# Reading the interface between a minibinder and Hfq

A serine on a strand of Hfq, the RNA chaperone from Paenibacillus, met the starting binder in a distinctive way: its backbone paired with a binder strand, while it also hydrogen-bonded to a binder helix. The target sequence used here may be only one domain of the protein, and the binder had 92 residues.

Target: MSNKQFEIEDNTQDDLLQNLQNHRQMCTVITTNGVHLKGIIEGFDRYDIIIISTAGRKSLLSKKAISTIITEE

Starting binder: SNKIIIIPFGLDDDEEESYEDIASMLNYMIDDLEYIREEYGLKDEEFDRIIEELKEVRKAFIKSPNSKNVEWFRKVKRKIRRFVFRLSRENQ

Co-folded model of the target and the binder:
């Protein structure tokens, strides 16, 4: 029997973020104050994500500042 | 064909959320979901119902921020998580 406490806390978000990173998918990140950032997720941890814009700029965003991430193929 | 994967933050259950945090989350979650519906033309009755239920939660929460309405908010968050998971699996 698996211990569910670890899996429940972040499982869905981290799995989706990992897929976006692995496939290097272009994303639109919408911040809680409505700013739209377009780029690829380079990495993430419990607290932050790193986005590389199309111009090559790296941005470090707190997960608390993120409202939504959208991707299309 | 276009595939849209939506990851609304604030779906985790591991943080203590104050009533002020929840009120802020309700506002930006509704704004984002409506933006996505308009911008991408998403036609899905479950998605529409989720947006409408979030609006009802927001209305109730503004009037009476209490544990009952926190529970209702979390129930709707769970519906969103299942919906987003369904969308992400359409590529299978």
């Amino acid at each position: 029997m698996s211990n569910k406490q670890f899996e429940i806390e972040d499982n869905t978000q981290d799995d989706l973020l990992q897929n976006l990173q692995n496939h290097r998918q272009m994303c639109t990140v919408i911040t809680t104050n409505g700013v739209h950032l377009k780029g690829i997720i380079e990495g993430f941890d419990r607290y932050d994500i790193i986005i590389i814009s199309t111009a090559g700029r790296k941005s470090l965003l707190s997960k608390k500042a993120i409202s939504t991430i959208i991707t299309e193929e | 064909s276009n595939k849209i994967i939506i990851i609304p933050f604030g779906l985790d259950d591991d943080e203590e959320e104050s009533y002020e945090d929840i009120a802020s989350m309700l506002n930006y979650m509704i704004d984002d979901l409506e933006y996505i519906r308009e911008e991408y033309g998403l036609k899905d009755e479950e998605f529409d119902r989720i947006i409408e239920e979030l609006k009802e939660v927001r209305k109730a929460f503004i009037k009476s921020p209490n544990s009952k309405n926190v529970e209702w908010f979390r129930k709707v968050k769970r519906k969103i998580r299942r919906f987003v998971f369904r969308l992400s699996r359409e590529n299978q």

All structures, and the effect of every substitution, came from computational prediction rather than measurement.

That serine was Ser67. Binder strand residues Ile5, Ile7 and Phe9 made backbone hydrogen bonds with target Thr71, Ile69 and Ser67, respectively. Alongside lay the binder's first helix, whose Asp32 hydrogen-bonded to target Ser67 and Thr68. Each mutant was made from and compared with the current lead, the best design up to that point.

## The first helix and the N-terminal loop

The first mutant combined Tyr28Lys and Tyr35Asp in the binder's first helix. Tyr28 had rested against target Thr32 and Ser67, and Tyr35 against target Ile30 and His36. The pair was predicted to be deleterious. The binder could no longer be placed reliably on Hfq. Trading broad aromatic surfaces for charges may have cost packing, though neither substitution could be blamed alone.

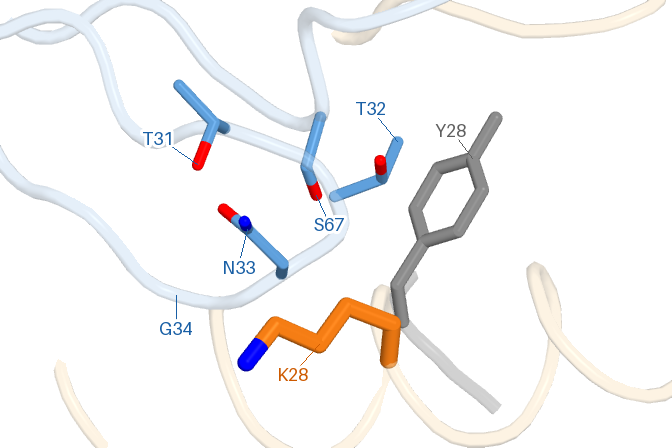
Binder Tyr28Lys, with the old side chain gray, the new one orange, and target residues including Thr32 and Ser67 blue. These views use one predicted model apiece and draw its polar contacts as dashes; the text follows the consensus of the predictions, so the two can differ.

Asn2His altered a binder loop residue that only grazed target Glu72. It was predicted to be neutral and was not kept. His2 lay against target Glu73, and binder Tyr35 reached target Ile70, but these added contacts apparently counted for little.

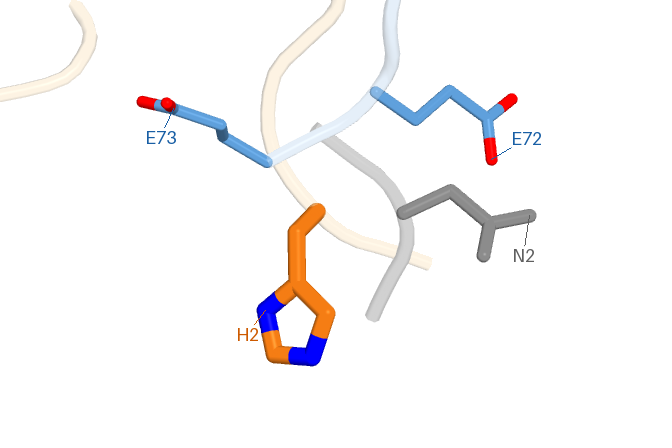
Binder Asn2His beside target Glu72 and Glu73.

Asp31Arg reversed the charge of a first-helix residue that had no consistent partner on Hfq. This mutant was expected to enhance affinity greatly, and it became the current lead. Arg31 hydrogen-bonded to the backbone of target Thr31 and Thr32. Arginine is long and can donate hydrogen bonds to carbonyl oxygens, which probably let it engage a site that the short, accepting aspartate could not.

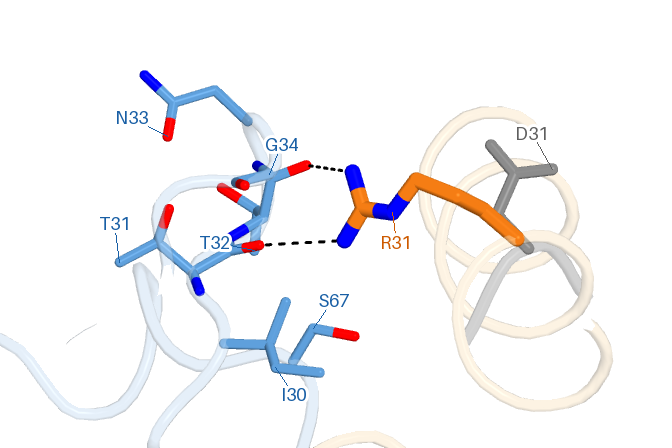
Binder Asp31Arg with target Ile30 through Gly34 and Ser67.

## The strand and the helices

Ile7Val came together with Arg81Ile. On the binder strand, Ile7 had contacted target Leu16, Leu20 and Ile69, while Arg81 in the third helix had brushed target Asn11. The mutant underperformed in silico. Val7 made only faint contacts and lost the backbone bond to target Ile69, and binder Phe9 left target Ile49. Ile81 settled against target Asn11 and Gln13. The shorter valine may have loosened the strand, although its effect was not isolated.

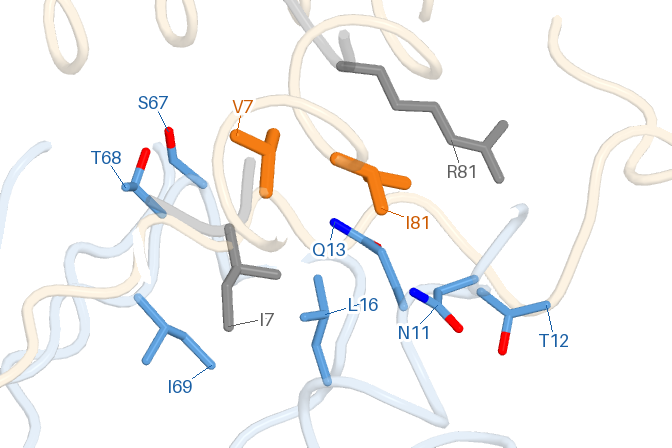
Binder Ile7Val and Arg81Ile with target Asn11, Gln13, Leu16 and Ile69.

Tyr28Phe and Arg31Met changed the binder ring lying on target Thr32 and Ser67 and the arginine bonded to the neighboring target backbone. Together they were expected to hurt severely. No dependable binding orientation emerged. Methionine is long but lacks arginine's donors, a plausible cause, though the missing tyrosine hydroxyl might also have contributed.

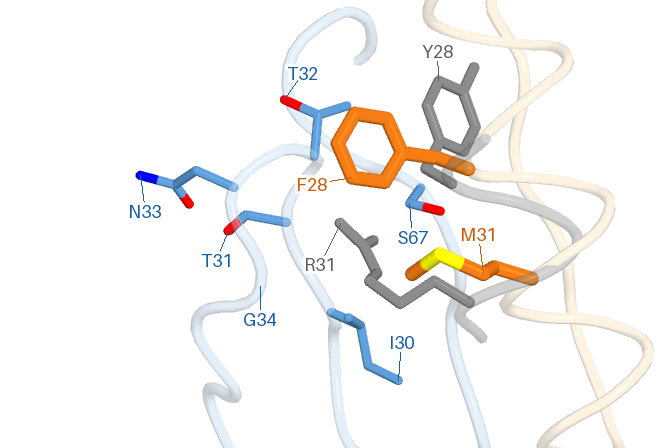
Binder Tyr28Phe and Arg31Met near target Thr31, Thr32 and Ser67.

Another mutant paired Arg31Ile, at that same backbone-binding position, with Ile36Ser, at a helix residue that had covered target Ile70. Predicted affinity fell steeply. The binder's placement was again uncertain, so new contacts could not be read. Removing hydrogen-bond donors and a hydrophobic contact at once may have left the helix poorly anchored.

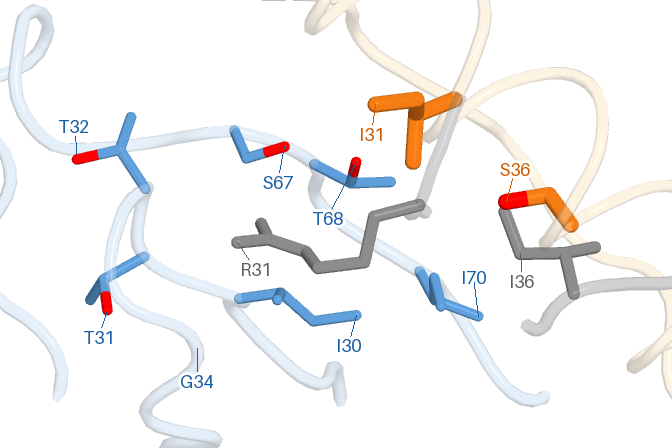
Binder Arg31Ile and Ile36Ser with target Thr31, Thr32 and Ile70.

## The end of the strand and the adjoining loop

Pro8Met and Asp12Asn involved peripheral binder residues. Strand residue Pro8 had skimmed target Gln13, Ser67 and Thr68, and loop residue Asp12 had no persistent contact. The combination was predicted to be beneficial, and both substitutions joined the current lead. Neither new residue touched Hfq more than its predecessor, although target Leu17 now met binder Ile7 instead of Phe9. The contacts did not explain the gain. Proline fits poorly in most strands, so its removal was one possible reason.

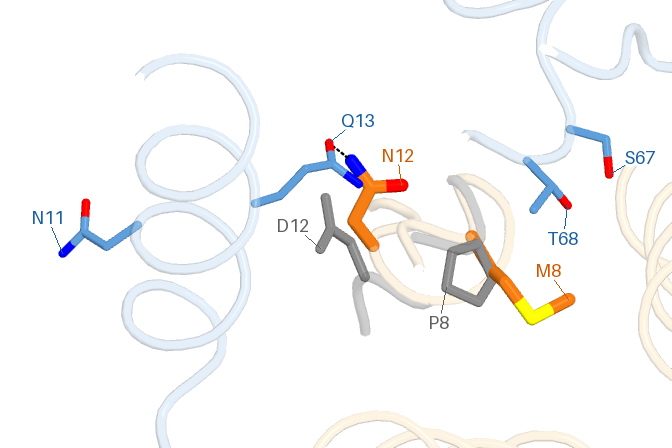
Binder Pro8Met and Asp12Asn with target Asn11, Gln13, Ser67 and Thr68.

Phe9His replaced the binder ring that sat among target Ile49, Lys63, Ile66 and Ile69. It was expected to reduce affinity. His9 kept the backbone bond to target Ser67 and leaned on that serine, but lost the other packing. A smaller, polar ring was probably a poor match for this isoleucine-rich pocket.

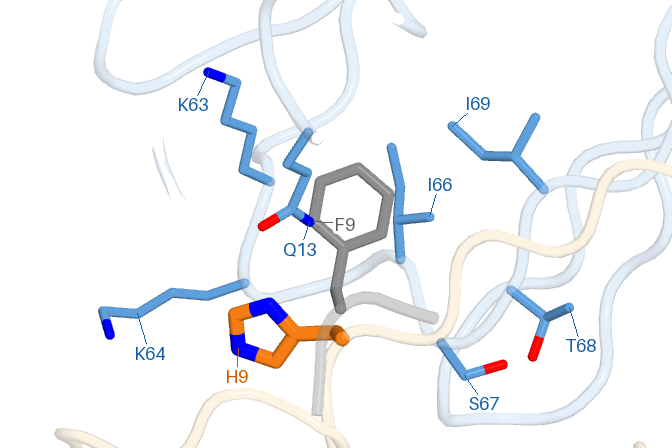
Binder Phe9His with target Lys63, Ile66, Ser67 and Ile69.

Phe9Tyr added a hydroxyl to the same pocket ring, while Tyr28Phe removed one from the ring over target Thr32 and Ser67. This mutant fell behind the current lead in silico. Phe28 retained its partners. Tyr9 kept much of the pocket but lost target Ile49 and now pressed on Thr12 and Ser67. The hydroxyl may have displaced the ring, though the two effects could not be separated.

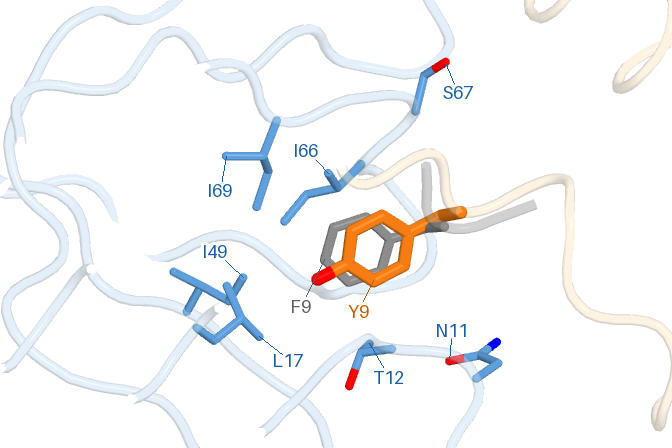
Binder Phe9Tyr among target Thr12, Ile49, Ile66, Ser67 and Ile69.

Leu11Tyr enlarged a binder loop residue that had barely reached target Glu9. The substitution was predicted to be deleterious. Tyr11 made only glancing contact with target Asp10 and Gln13, which offered no clear explanation.

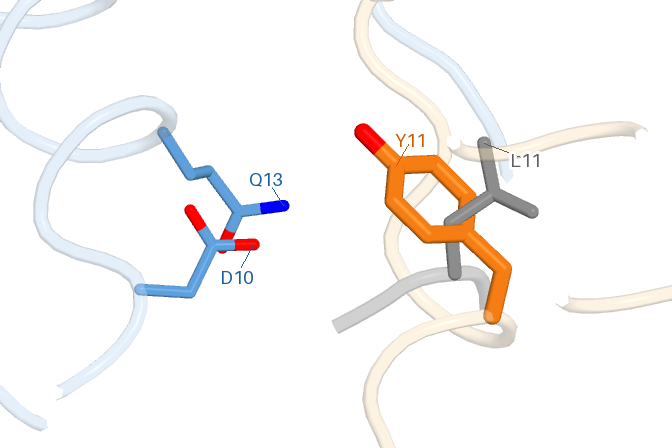
Binder Leu11Tyr near target Asp10 and Gln13.

Phe9Ala and Leu11Asn changed both the pocket ring and that lightly engaged leucine. The pair was expected to hurt. Ala9 preserved the backbone bond to target Ser67 but packed only against Ile66, and Asn11 had no lasting contact. An underfilled pocket was a likely contributor, although the preceding mutant suggested that position 11 could matter too.

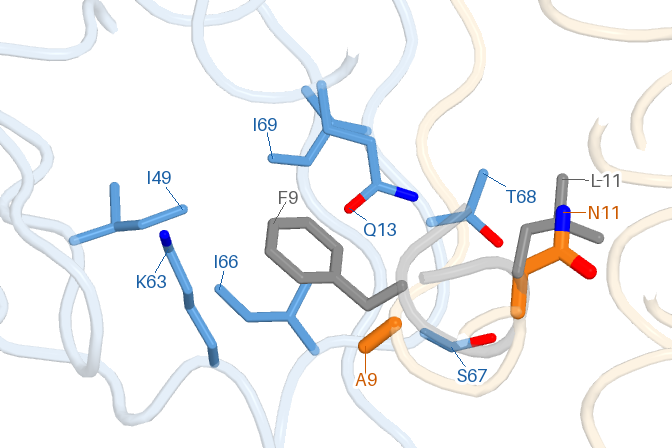
Binder Phe9Ala and Leu11Asn with target Ile49, Lys63, Ile66 and Ile69.

## The helix face opposite target Thr32

Arg31Asp restored the binder's original residue where arginine had bonded to the backbone of target Thr31 and Thr32. The reversion was predicted to be strongly deleterious. Asp31 found no stable partner, and the binder shifted. Its Ile4 engaged target Leu20 and Thr71, while its Ile5 lost packing on Thr71 and its Ile7 lost Gln13 and Leu16. As a single substitution, this supported the idea that Arg31 helped position the wider interface.

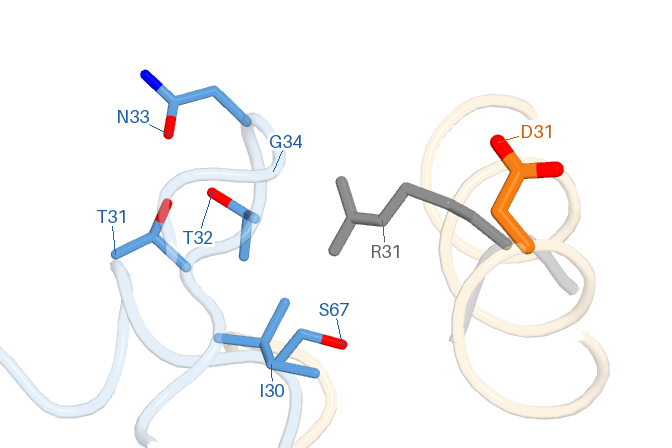
Binder Arg31Asp opposite target Thr31, Thr32 and their neighbors.

Glu15Pro, at a binder loop position with no regular target contact, accompanied Tyr28Asn, at the ring on target Thr32 and Ser67. The mutant outperformed the current lead in silico and replaced it. Pro15 remained unengaged, and Asn28 only brushed the tyrosine's former partners, so the contacts left the gain unexplained. Proline may have stiffened the loop. An aromatic residue at position 28 was evidently dispensable in this setting.

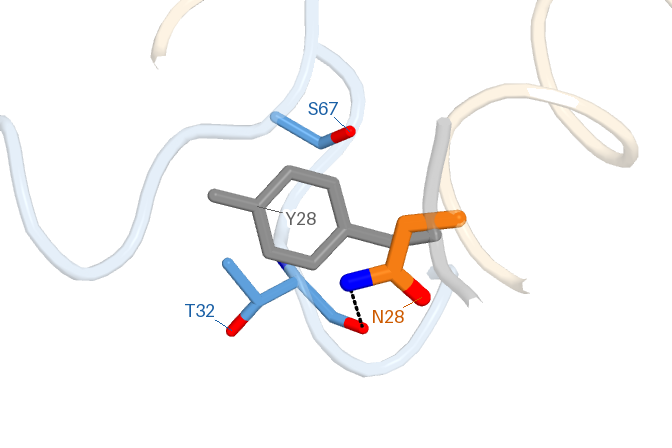
Binder Tyr28Asn beside target Thr32 and Ser67.

## Both ends of the paired strand

Ile4Asn was combined with Phe9Leu. Binder Ile4 had lightly touched target Ile70 and Thr71, and Phe9 in this lead had contacted target Gln13, Lys63, Ile66, Ser67 and Ile69. A large reduction in affinity was expected. Asn4 stayed marginal, and Leu9 kept its backbone bond but packed only against Lys63 and Ile66. Binder Lys3 also lost its backbone bond to target Glu73, and binder Tyr40 lost target Glu72. Leucine perhaps lacked the ring's reach, while Asn4 may have unsettled the other end of the strand.

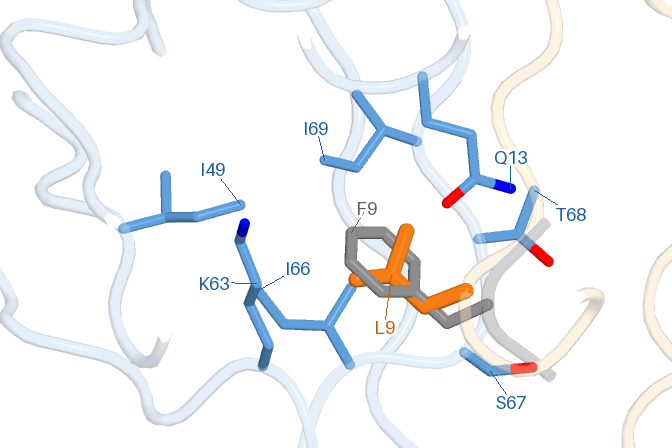
Binder Phe9Leu with target Gln13, Lys63, Ile66, Ser67 and Ile69.

Lys3Ile changed a binder loop residue that lay against target Glu73 and paired with its backbone. This mutant underperformed in silico. Ile3 gave up Glu73 and instead made a backbone hydrogen bond to target Thr71. A branched, uncharged side chain may have suited the acidic end of Hfq less well than flexible, positive lysine.

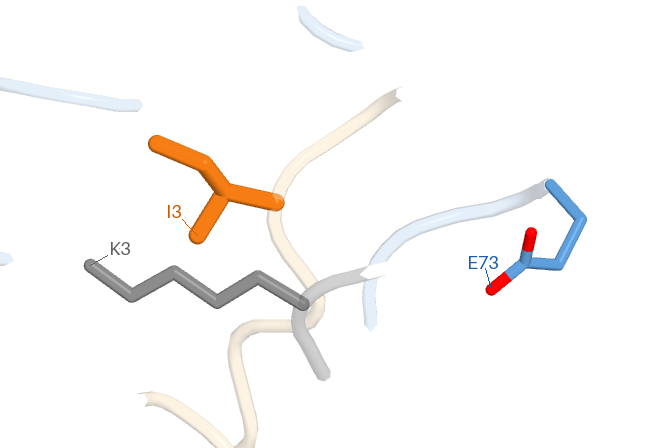
Binder Lys3Ile next to target Glu73.

Phe9His then recurred in the updated lead, replacing the ring that spanned the target pocket from Gln13 to Ile66. Here it was expected to reduce affinity sharply. His9 again held only target Ser67. The binder also moved, with its Lys3 forming a salt bridge to target Glu7 and its Ile4 pairing with target Gln5, while its Ile7 and Tyr40 lost target Leu17 and Glu72, respectively. The new polar contacts apparently could not make up for the lost packing.

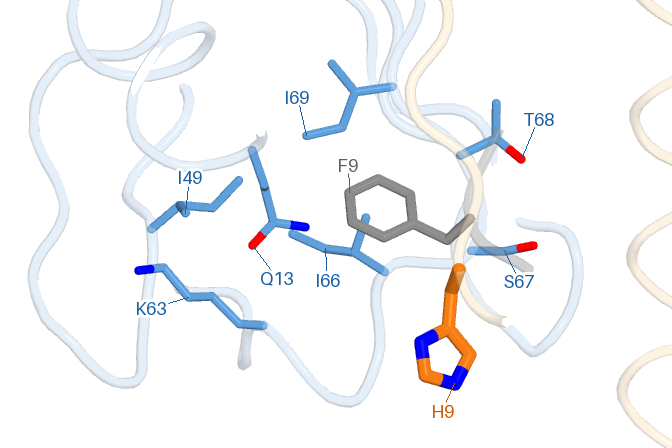
Binder Phe9His among target Gln13, Ile49, Ile66, Ser67 and Ile69.

## The first and third helices

Asn28Tyr and Ser88Ala were introduced together. Binder Asn28 had skimmed target Thr32 and Ser67, and Ser88 in the third helix had no settled contact. The pair was expected to help, and the mutant became the current lead. Tyr28 regained its packing, Ala88 met target Leu16, and binder Ile5 added backbone hydrogen bonding to target Thr71. A small nonpolar side chain plausibly suited the leucine, but its contribution could not be separated from the tyrosine's.

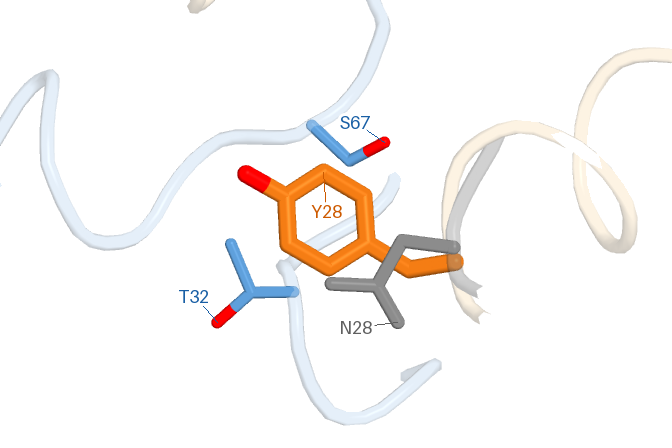
Binder Asn28Tyr with target Thr32 and Ser67.

## The whole interface

That mutant was the best overall, far outperforming the start in silico with a confidently predicted interface. It carried Pro8Met, Asp12Asn, Glu15Pro, Asp31Arg and Ser88Ala. In this complex, binder Asn12 hydrogen-bonded to target Asp10, and binder Phe85 rested on target Thr12.

Final binder: SNKIIIIMFGLNDDPEESYEDIASMLNYMIRDLEYIREEYGLKDEEFDRIIEELKEVRKAFIKSPNSKNVEWFRKVKRKIRRFVFRLARENQ

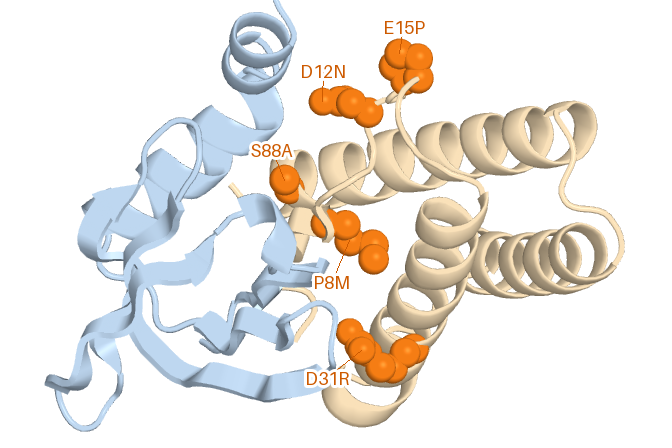
The final complex, with Hfq pale blue, the binder pale orange and side chains that differ from the start as orange spheres.

The predictions favored a binder strand paired with target Ser67, Ile69 and Thr71, presenting isoleucines at positions 5 and 7 toward target Leu16 and a large nonpolar ring, Phe9, toward the isoleucine pocket. On the first helix, the clearest preference was for Arg31, a long donor able to reach the backbone of target Thr31 and Thr32. Binder Asp32 supplied hydrogen bonds, and Tyr35, Ile36 and Tyr40 covered target Ile70, although none was tested alone. Position 28 appeared more tolerant, and the support for Met8, Asn12, Pro15 and Ala88 came only from paired substitutions.

The predictions disfavored histidine at binder position 9, aspartate at 31, isoleucine at 3 and tyrosine at 11. Above all, they argued against replacing Phe9 or Arg31, since every mutant that lost either was expected to bind less well.